A binder for this site on a bacterial DUF5615 domain-containing protein has to cover greasy surface while accommodating the polar groups around it. Leucines on a helix lie beside hydrophobic strands, bordered by arginines, acidic residues and loops with exposed backbone.

Target sequence: MRFLFDENLSHRLVHLLADVVPGSQHPRGVDLLGATDDNIWRYAAGTGLVIVSKDDDFRQRALLYGPPPKVVWLAVGNAGTRAIAQHIRQNLLAISGFVQDPEAAVLILPRR

Starting binder, a helical minibinder of 86 residues: MKKTKRILRKMSKAQQKKVKKILLRQMLSVAEVFELAKALPPKEFKETARDLQRILIFALEAYNFLGGPKNPAFDKLLEAINKAAQ

Computed backbone of the complex, before any changes:
Amino acid sequence: MRFLFDENLSHRLVHLLADVVPGSQHPRGVDLLGATDDNIWRYAAGTGLVIVSKDDDFRQRALLYGPPPKVVWLAVGNAGTRAIAQHIRQNLLAISGFVQDPEAAVLILPRR
Amino acid sequence: MKKTKRILRKMSKAQQKKVKKILLRQMLSVAEVFELAKALPPKEFKETARDLQRILIFALEAYNFLGGPKNPAFDKLLEAINKAAQ
């Protein structure tokens, strides 16, 4: 599985998680900064990326349109980038199960 | 929610049925996460409840708009989440 991190998350997440989710992307690294939500959505669907986000828009899109793409929604508030990376790392089995479930559209990744 | 209702109204009956299943699953996931969140420290529990409040309101309103079966358990869940989010 590979992630597309929302642009309001740090691009450093790509590097911090490269050992466990290689090939993950951030809009900064693929010239998609400032792209519309529709363009991001279609890009993730077309490339097999799972969107990781903390805002409401991609979550609501996933509920209304269904996968692809799937959305991992982070309940992390103002957590720092290293804390977010560790939180994702600690939940990789749950995320993998979610990604493999054909009927699942959104995973709520709760605070620890 | 006006934009969401316009989108839902344009869907076929088959697609609306699929969306109802996705929304129901999301509401059940909210219930599960809320129960787990009760073990968090009070500040983290309140913050999680605020996040779950937004998710549940959206999903429940969309589900009801699509004619989903009324289930008092989700109304009670929203009441509990609203109290925790205050």

All structures and binding outcomes here are computational estimates, and none has been measured. Every substitution is made in the binder, and each step is built on and compared with the running best, initially the starting design.

## Step 1: Q26N

Gln26, on binder helix 2, rests against target Leu63, Val106 and Ile108. What happens when Q26N shortens it?

Predicted affinity holds about level, and Gln26 stays. Asparagine keeps only the contact with target Leu63, which suggests that this position need not reach the strand residues.

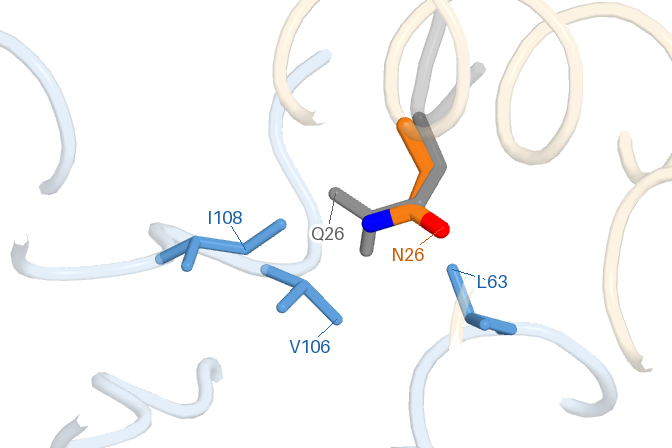
Q26N beside target Leu63, Val106 and Ile108, with the old side chain gray, the new one orange and target residues blue. Each close-up shows one of several predicted models, with close polar atoms joined by dashes; a bond that most other predictions lack is treated as absent in the text.

## Step 2: Q26M

How does the binder fare when Q26M offers the same hydrophobic target residues a methionine in place of glutamine?

Predicted affinity falls sharply, and the substitution is dropped. No reliable bound arrangement emerges, so contacts cannot explain the loss. Since asparagine is tolerated, the position may need a polar amide despite its greasy neighbors.

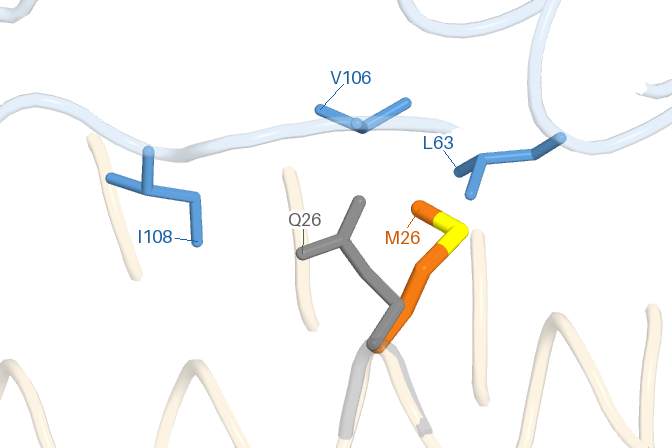
Q26M laid onto the earlier design's pose, with target Leu63, Val106 and Ile108.

## Step 3: V19W

Val19, on binder helix 2, only grazes target Leu63 and Leu64. What does the much larger side chain of V19W do?

It brings a steep fall in predicted affinity, so valine remains. The variant cannot be placed on the target with confidence, perhaps because the indole ring needs more room than this gap offers.

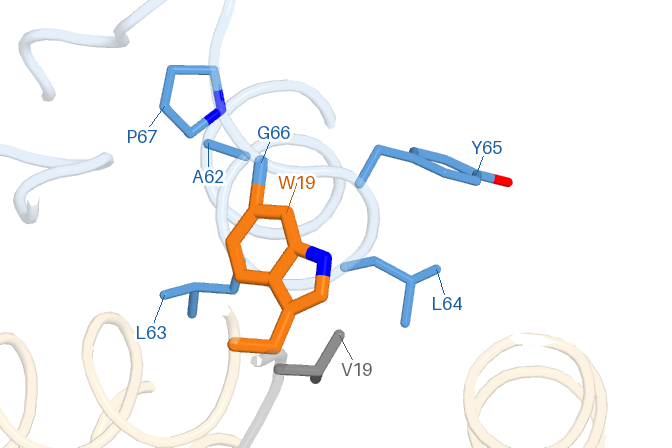
V19W with the target stretch from Ala62 to Pro67.

## Step 4: I22A and S29Q

On binder helix 2, Ile22 lies against target Leu63, while Ser29 hardly reaches target Ile108. What follows from combining I22A and S29Q?

Predicted affinity rises, and this variant becomes the running best. Ala22 only brushes target Leu63, but Gln29 meets target Ile108 and hydrogen bonds to the backbone of target Val106 and Ile108. Binder Met11 and Val19 also settle onto target Leu64, as binder Phe58 leaves it. The longer amide plausibly anchors the strand while alanine lets the helix sit closer, though this step cannot divide the credit.

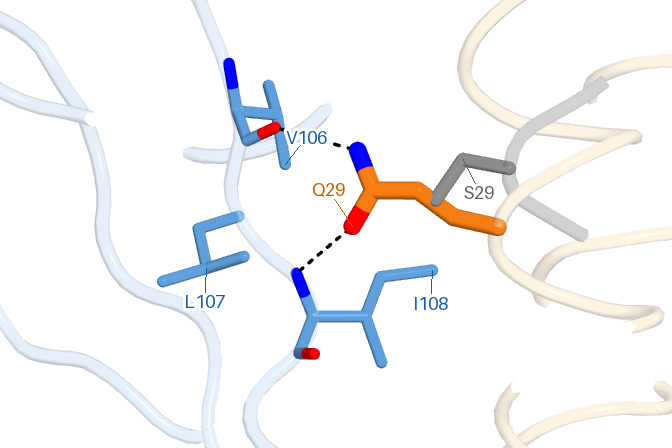
S29Q with target Val106, Leu107 and Ile108.

## Step 5: Q26M and D51P

Binder Gln26 now touches target Arg59 and Leu63, and Asp51 on binder helix 3 touches target Trp73. What is the effect of Q26M with D51P?

Predicted affinity falls a long way, and neither is kept. There is no trustworthy model of the complex. Proline could disrupt helix 3, but methionine alone is damaging in step 2, so proline's share is unknown.

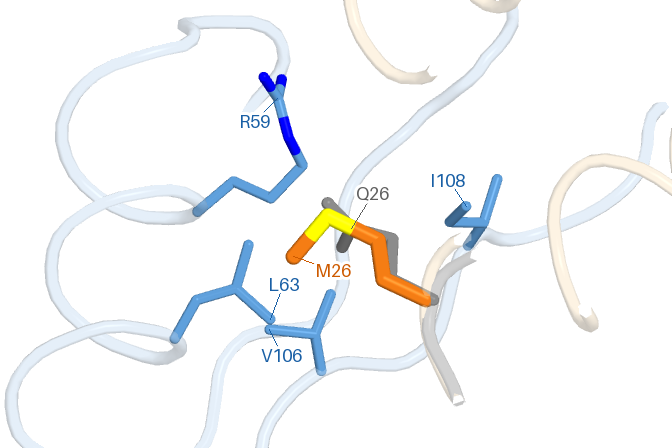
Q26M overlaid on the earlier design's pose, with target Arg59, Leu63, Val106 and Ile108.

## Step 6: K21H

Lys21, on binder helix 2, forms a salt bridge with target Glu103. How does K21H compare?

Predicted affinity is essentially unchanged, and lysine stays. Histidine makes no lasting target contact, so the bridge seems to contribute little, as is common for charge pairs that compete with water.

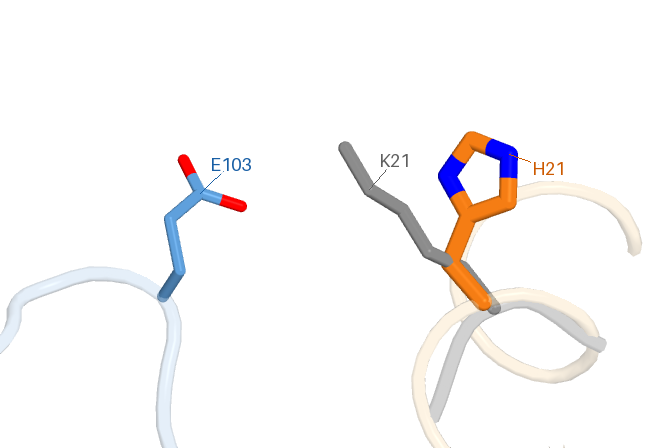
K21H with target Glu103.

## Step 7: A22V

Binder Ala22 sits just within reach of target Leu63. Which way does A22V move the prediction?

Predicted affinity falls, so alanine is retained. Valine does pack against target Leu63, and some contacts return elsewhere, but binder Met11, Gln26 and Leu36 lose target Leu64, Arg59 and Pro110, respectively. A branched side chain here may shift how the whole binder sits, and valine also suits a helix less well than alanine.

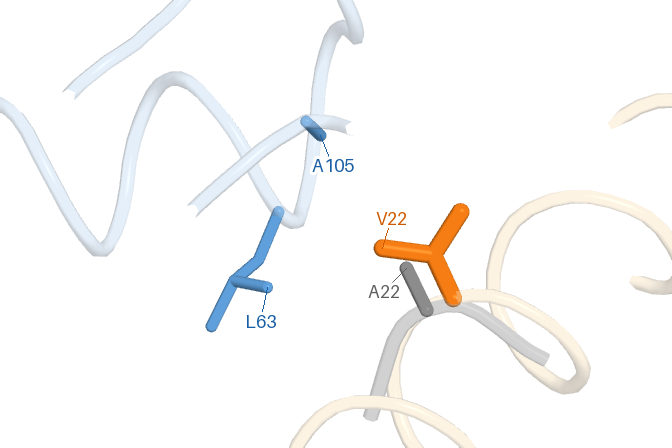
A22V with target Leu63 and Ala105.

## Step 8: I7Y and E47L

Ile7 on binder helix 1 leans on target Tyr65, and Glu47 on binder helix 3 pairs with target Arg111. What comes of I7Y plus E47L?

The result is a fall in predicted affinity, and both are discarded. Tyr7 scarcely meets target Tyr65, and Leu47 has no stable partner. Poorer packing, the missing salt bridge or both could be responsible.

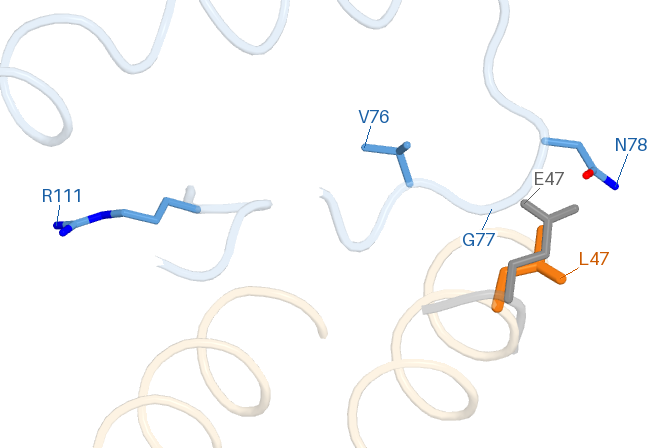
E47L with target Val76, Gly77, Asn78 and Arg111.

## Step 9: L8Y

Leu8, on binder helix 1, nestles against target Leu64. What happens when L8Y makes it aromatic?

Predicted affinity falls heavily, and leucine stays. Tyrosine still touches target Leu64, but binder Thr4 loses that residue, binder Ile7 moves onto it from target Tyr65, and binder Phe58 loses target Leu63. The larger ring appears to upset the surrounding fit.

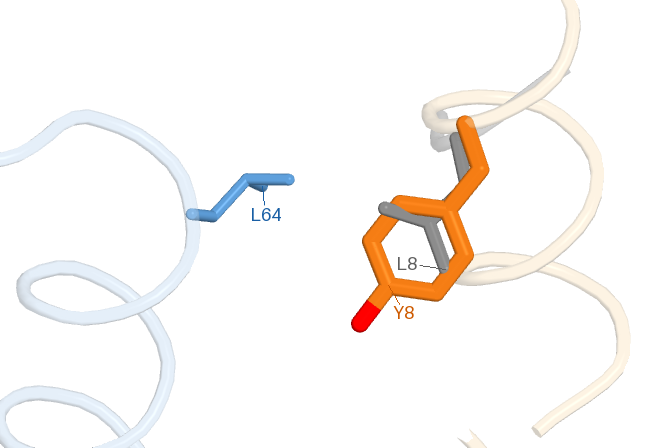
L8Y with target Leu64.

## Step 10: M11L

Met11, in the loop after binder helix 1, also contacts target Leu64. What does M11L change?

Predicted affinity barely moves, leaving the running best in place. Leucine only skims target Leu64, so close packing from this loop is probably a minor contribution.

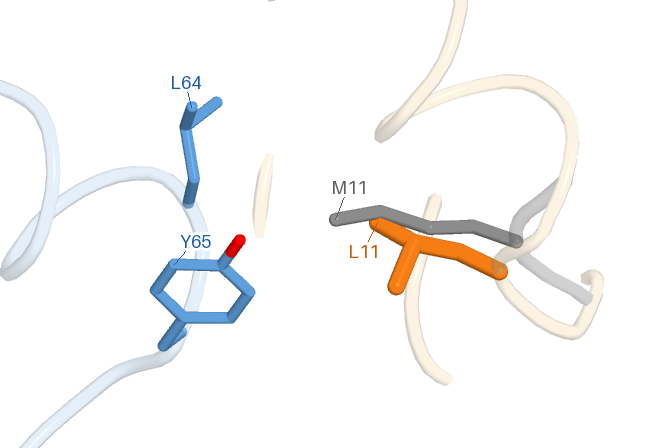
M11L with target Leu64 and Tyr65.

## Step 11: E44S and I55K

On binder helix 3, Glu44 makes a salt bridge with target Arg111, and Ile55 contacts target Arg59, Trp73 and Ile108. How do E44S and I55K fare together?

Predicted affinity falls far below that of the running best, which is retained. Ser44 loses the bridge. Lys55 gains one with target Asp56, but gives up target Ile108 and brings its positive charge close to target Arg59. Repulsion and the cost of partly burying a charge may outweigh the new pairing, although the two substitutions are not separated.

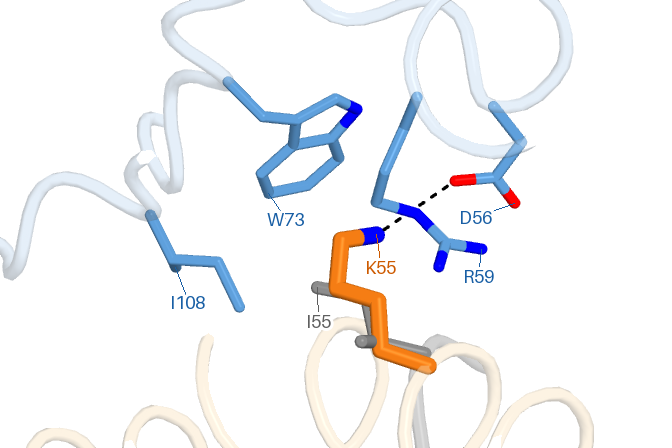
I55K with target Asp56, Arg59, Trp73 and Ile108.

## Step 12: I55A

What if I55A trims that same binder isoleucine, lying against target Arg59, Trp73 and Ile108, to a methyl group?

Predicted affinity rises, and I55A joins the running best. Alanine keeps target Arg59 and Trp73 while losing Ile108. Contacts around target Arg111 reorganize: binder Gln29 hydrogen bonds to it, Glu32 forms a salt bridge and Leu36 packs against it, while Leu40 and Glu44 stop packing there. Less bulk probably lets the helices settle more favorably.

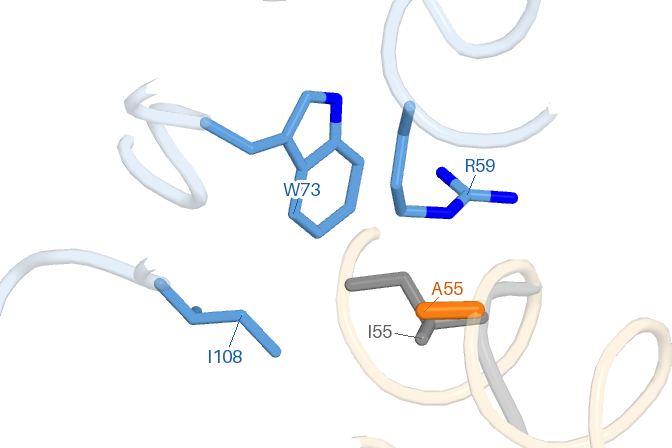
I55A with target Arg59, Trp73 and Ile108.

## Step 13: L36E

Leu36, on binder helix 2, now lies along target Arg111. What does a negative charge from L36E do?

Predicted affinity stays much the same, and leucine is kept. Glu36 makes a salt bridge with target Arg111 and a hydrogen bond to the backbone of target Arg112, but binder Gln29 loses its bond to target Arg111. The gains and losses may simply cancel.

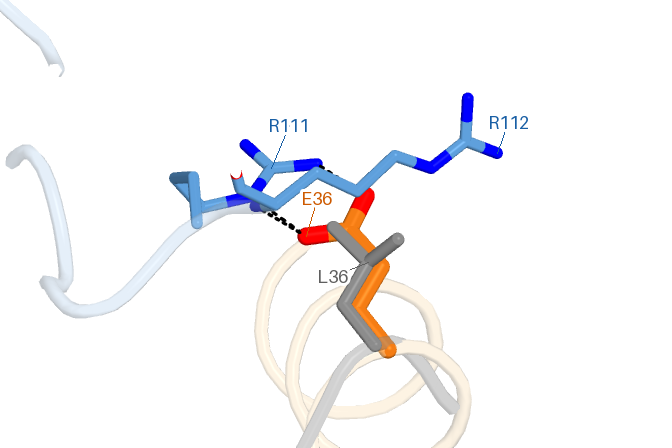
L36E with target Arg111 and Arg112.

## Step 14: Q16K and Q29E

On binder helix 2, Gln16 has no regular target partner, whereas Gln29 bonds to target Arg111 and the backbone of target Val106 and Ile108. Where do Q16K and Q29E leave the design?

Its predicted affinity is about level, and neither is carried forward. Lys16 remains unengaged. Glu29 keeps the bond to target Ile108 but loses that to Val106, consistent with a carboxylate being unable to donate a hydrogen bond. Its new salt bridge with target Arg111 may compensate.

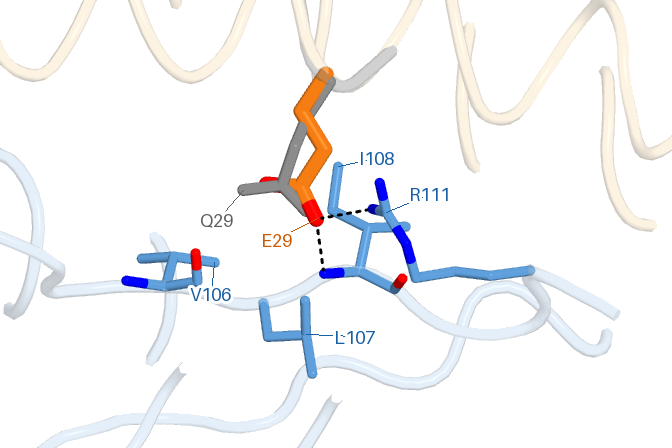
Q29E with target Val106, Leu107, Ile108 and Arg111.

## Step 15: Q16K and I57K

Neither binder Gln16 nor Ile57, on binder helix 3, consistently touches the target. What results from Q16K with I57K?

There is no clear change in predicted affinity, so the running best stands. Neither lysine finds a partner. Target Arg111 trades interactions with binder Gln29, Glu32 and Leu36 for packing with binder Leu40 and Glu44, suggesting that it has alternative arrangements of similar value.

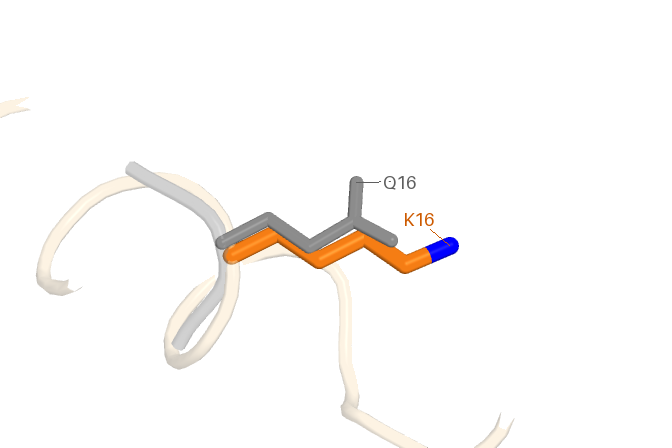
Q16K, with no target residue near enough to draw.

## Step 16: K76I

Lys76, on binder helix 4, makes no persistent contact with the target. How does the prediction respond to K76I?

Predicted affinity holds steady, and lysine remains. Isoleucine does not engage the target either, which likely explains the indifference.

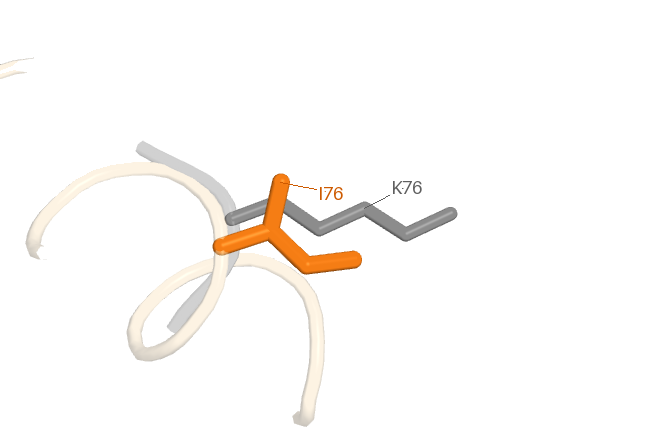
K76I, with no target residue within drawing range.

## Step 17: Q26Y

Binder Gln26 now hydrogen bonds to target Arg59 and lies against both it and target Leu63. What does Q26Y bring?

A large fall in predicted affinity follows, and glutamine stays. The modelling finds no dependable placement for the binder. Tyrosine can hydrogen bond, but its rigid ring is probably too bulky to stand in for an amide.

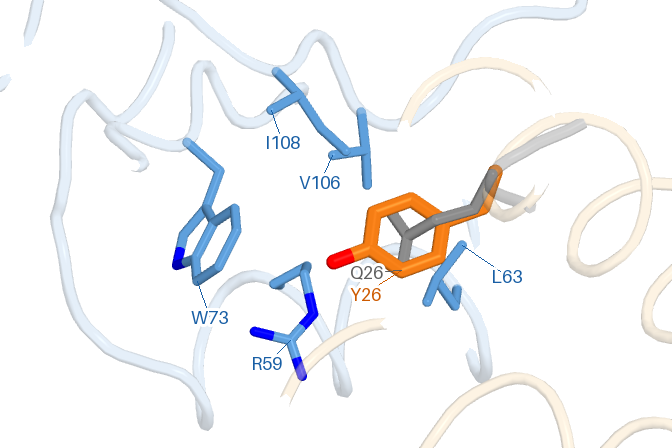
Q26Y superimposed on the earlier design's pose, with target Arg59, Leu63, Trp73, Val106 and Ile108.

## Step 18: L24K and L36S

On binder helix 2, Leu24 has no settled target contact, and Leu36 rests on target Arg111. What happens with L24K and L36S?

Predicted affinity is little altered, and both leucines are retained. Lys24 stays off the target, while Ser36 hydrogen bonds to the backbone of target Arg111. Together with step 13, this suggests that position 36 accepts varied chemistry.

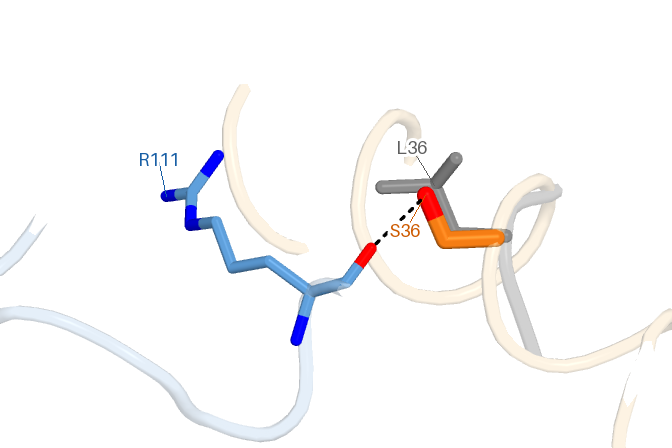
L36S with target Arg111.

## Step 19: E32Q and T48Y

Glu32 on binder helix 2 pairs with target Arg111, and Thr48 on binder helix 3 bonds to the backbone of target Ala75. How do E32Q and T48Y compare with them?

Predicted affinity comes out about equal, so neither is adopted. Gln32 lets go of the target, while Tyr48 packs against target Ala75 and Arg111 and bonds to the backbone of target Leu109. Binder Gln26 and Gln29 lose their hydrogen bonds to the target arginines, and the new contacts may roughly offset these losses.

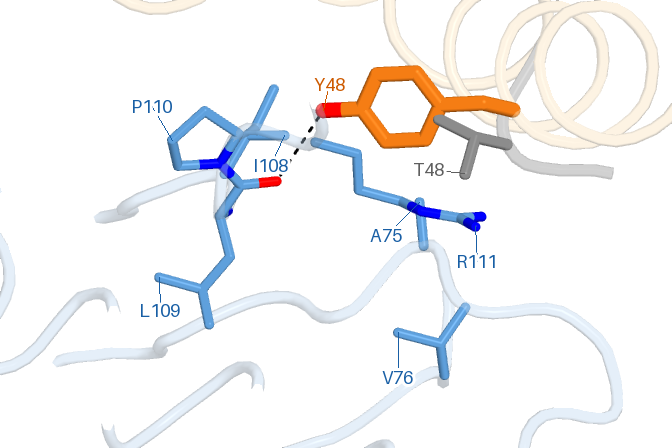
T48Y with target Ala75, Val76 and Ile108 through Arg111.

## The resulting design

The best design overall is the one from step 12, which carries I22A, S29Q and I55A. Its predicted affinity is far above that of the start, and its interface is modelled with confidence.

Final sequence: MKKTKRILRKMSKAQQKKVKKALLRQMLQVAEVFELAKALPPKEFKETARDLQRALIFALEAYNFLGGPKNPAFDKLLEAINKAAQ

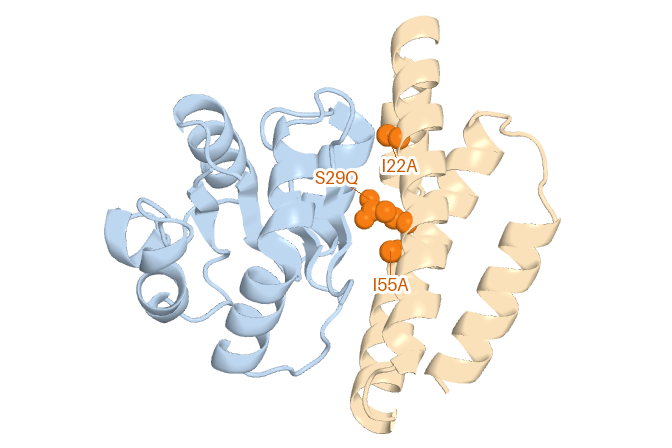
The whole final complex, with the target pale blue, the binder pale orange and side chains that differ from the start as orange spheres.

## What this target asks of a binder

The predictions favor moderately sized, mostly aliphatic side chains around target Leu63, Leu64 and Tyr65. Binder Thr4, Ile7, Leu8, Met11, Val19 and Leu23 cover this patch, helped by Phe58. At binder positions 22 and 55 they favor alanine, even though larger residues make more direct contact.

Polar side chains suit the middle of binder helix 2. Position 26 does best with an amide, and Gln29 reaches the backbone of target Val106 and Ile108, with glutamate also tolerated. Binder Glu47, Thr48 and Asp51 bond to the backbone of the target loop from Ala75 to Asn78. Binder Arg25 and Arg54 pair with target Asp101 and Asp56, respectively, though no step tests them. Binder positions 11, 21 and 36 appear forgiving.

The predictions argue against large aromatics at binder positions 8, 19 and 26, methionine at 26, and branched bulk at 22 and 55. Proline at 51, lysine at 55, tyrosine at 7 and removal of the glutamates at 44 and 47 also deserve caution, although each lowers predicted affinity only as tested alongside another substitution.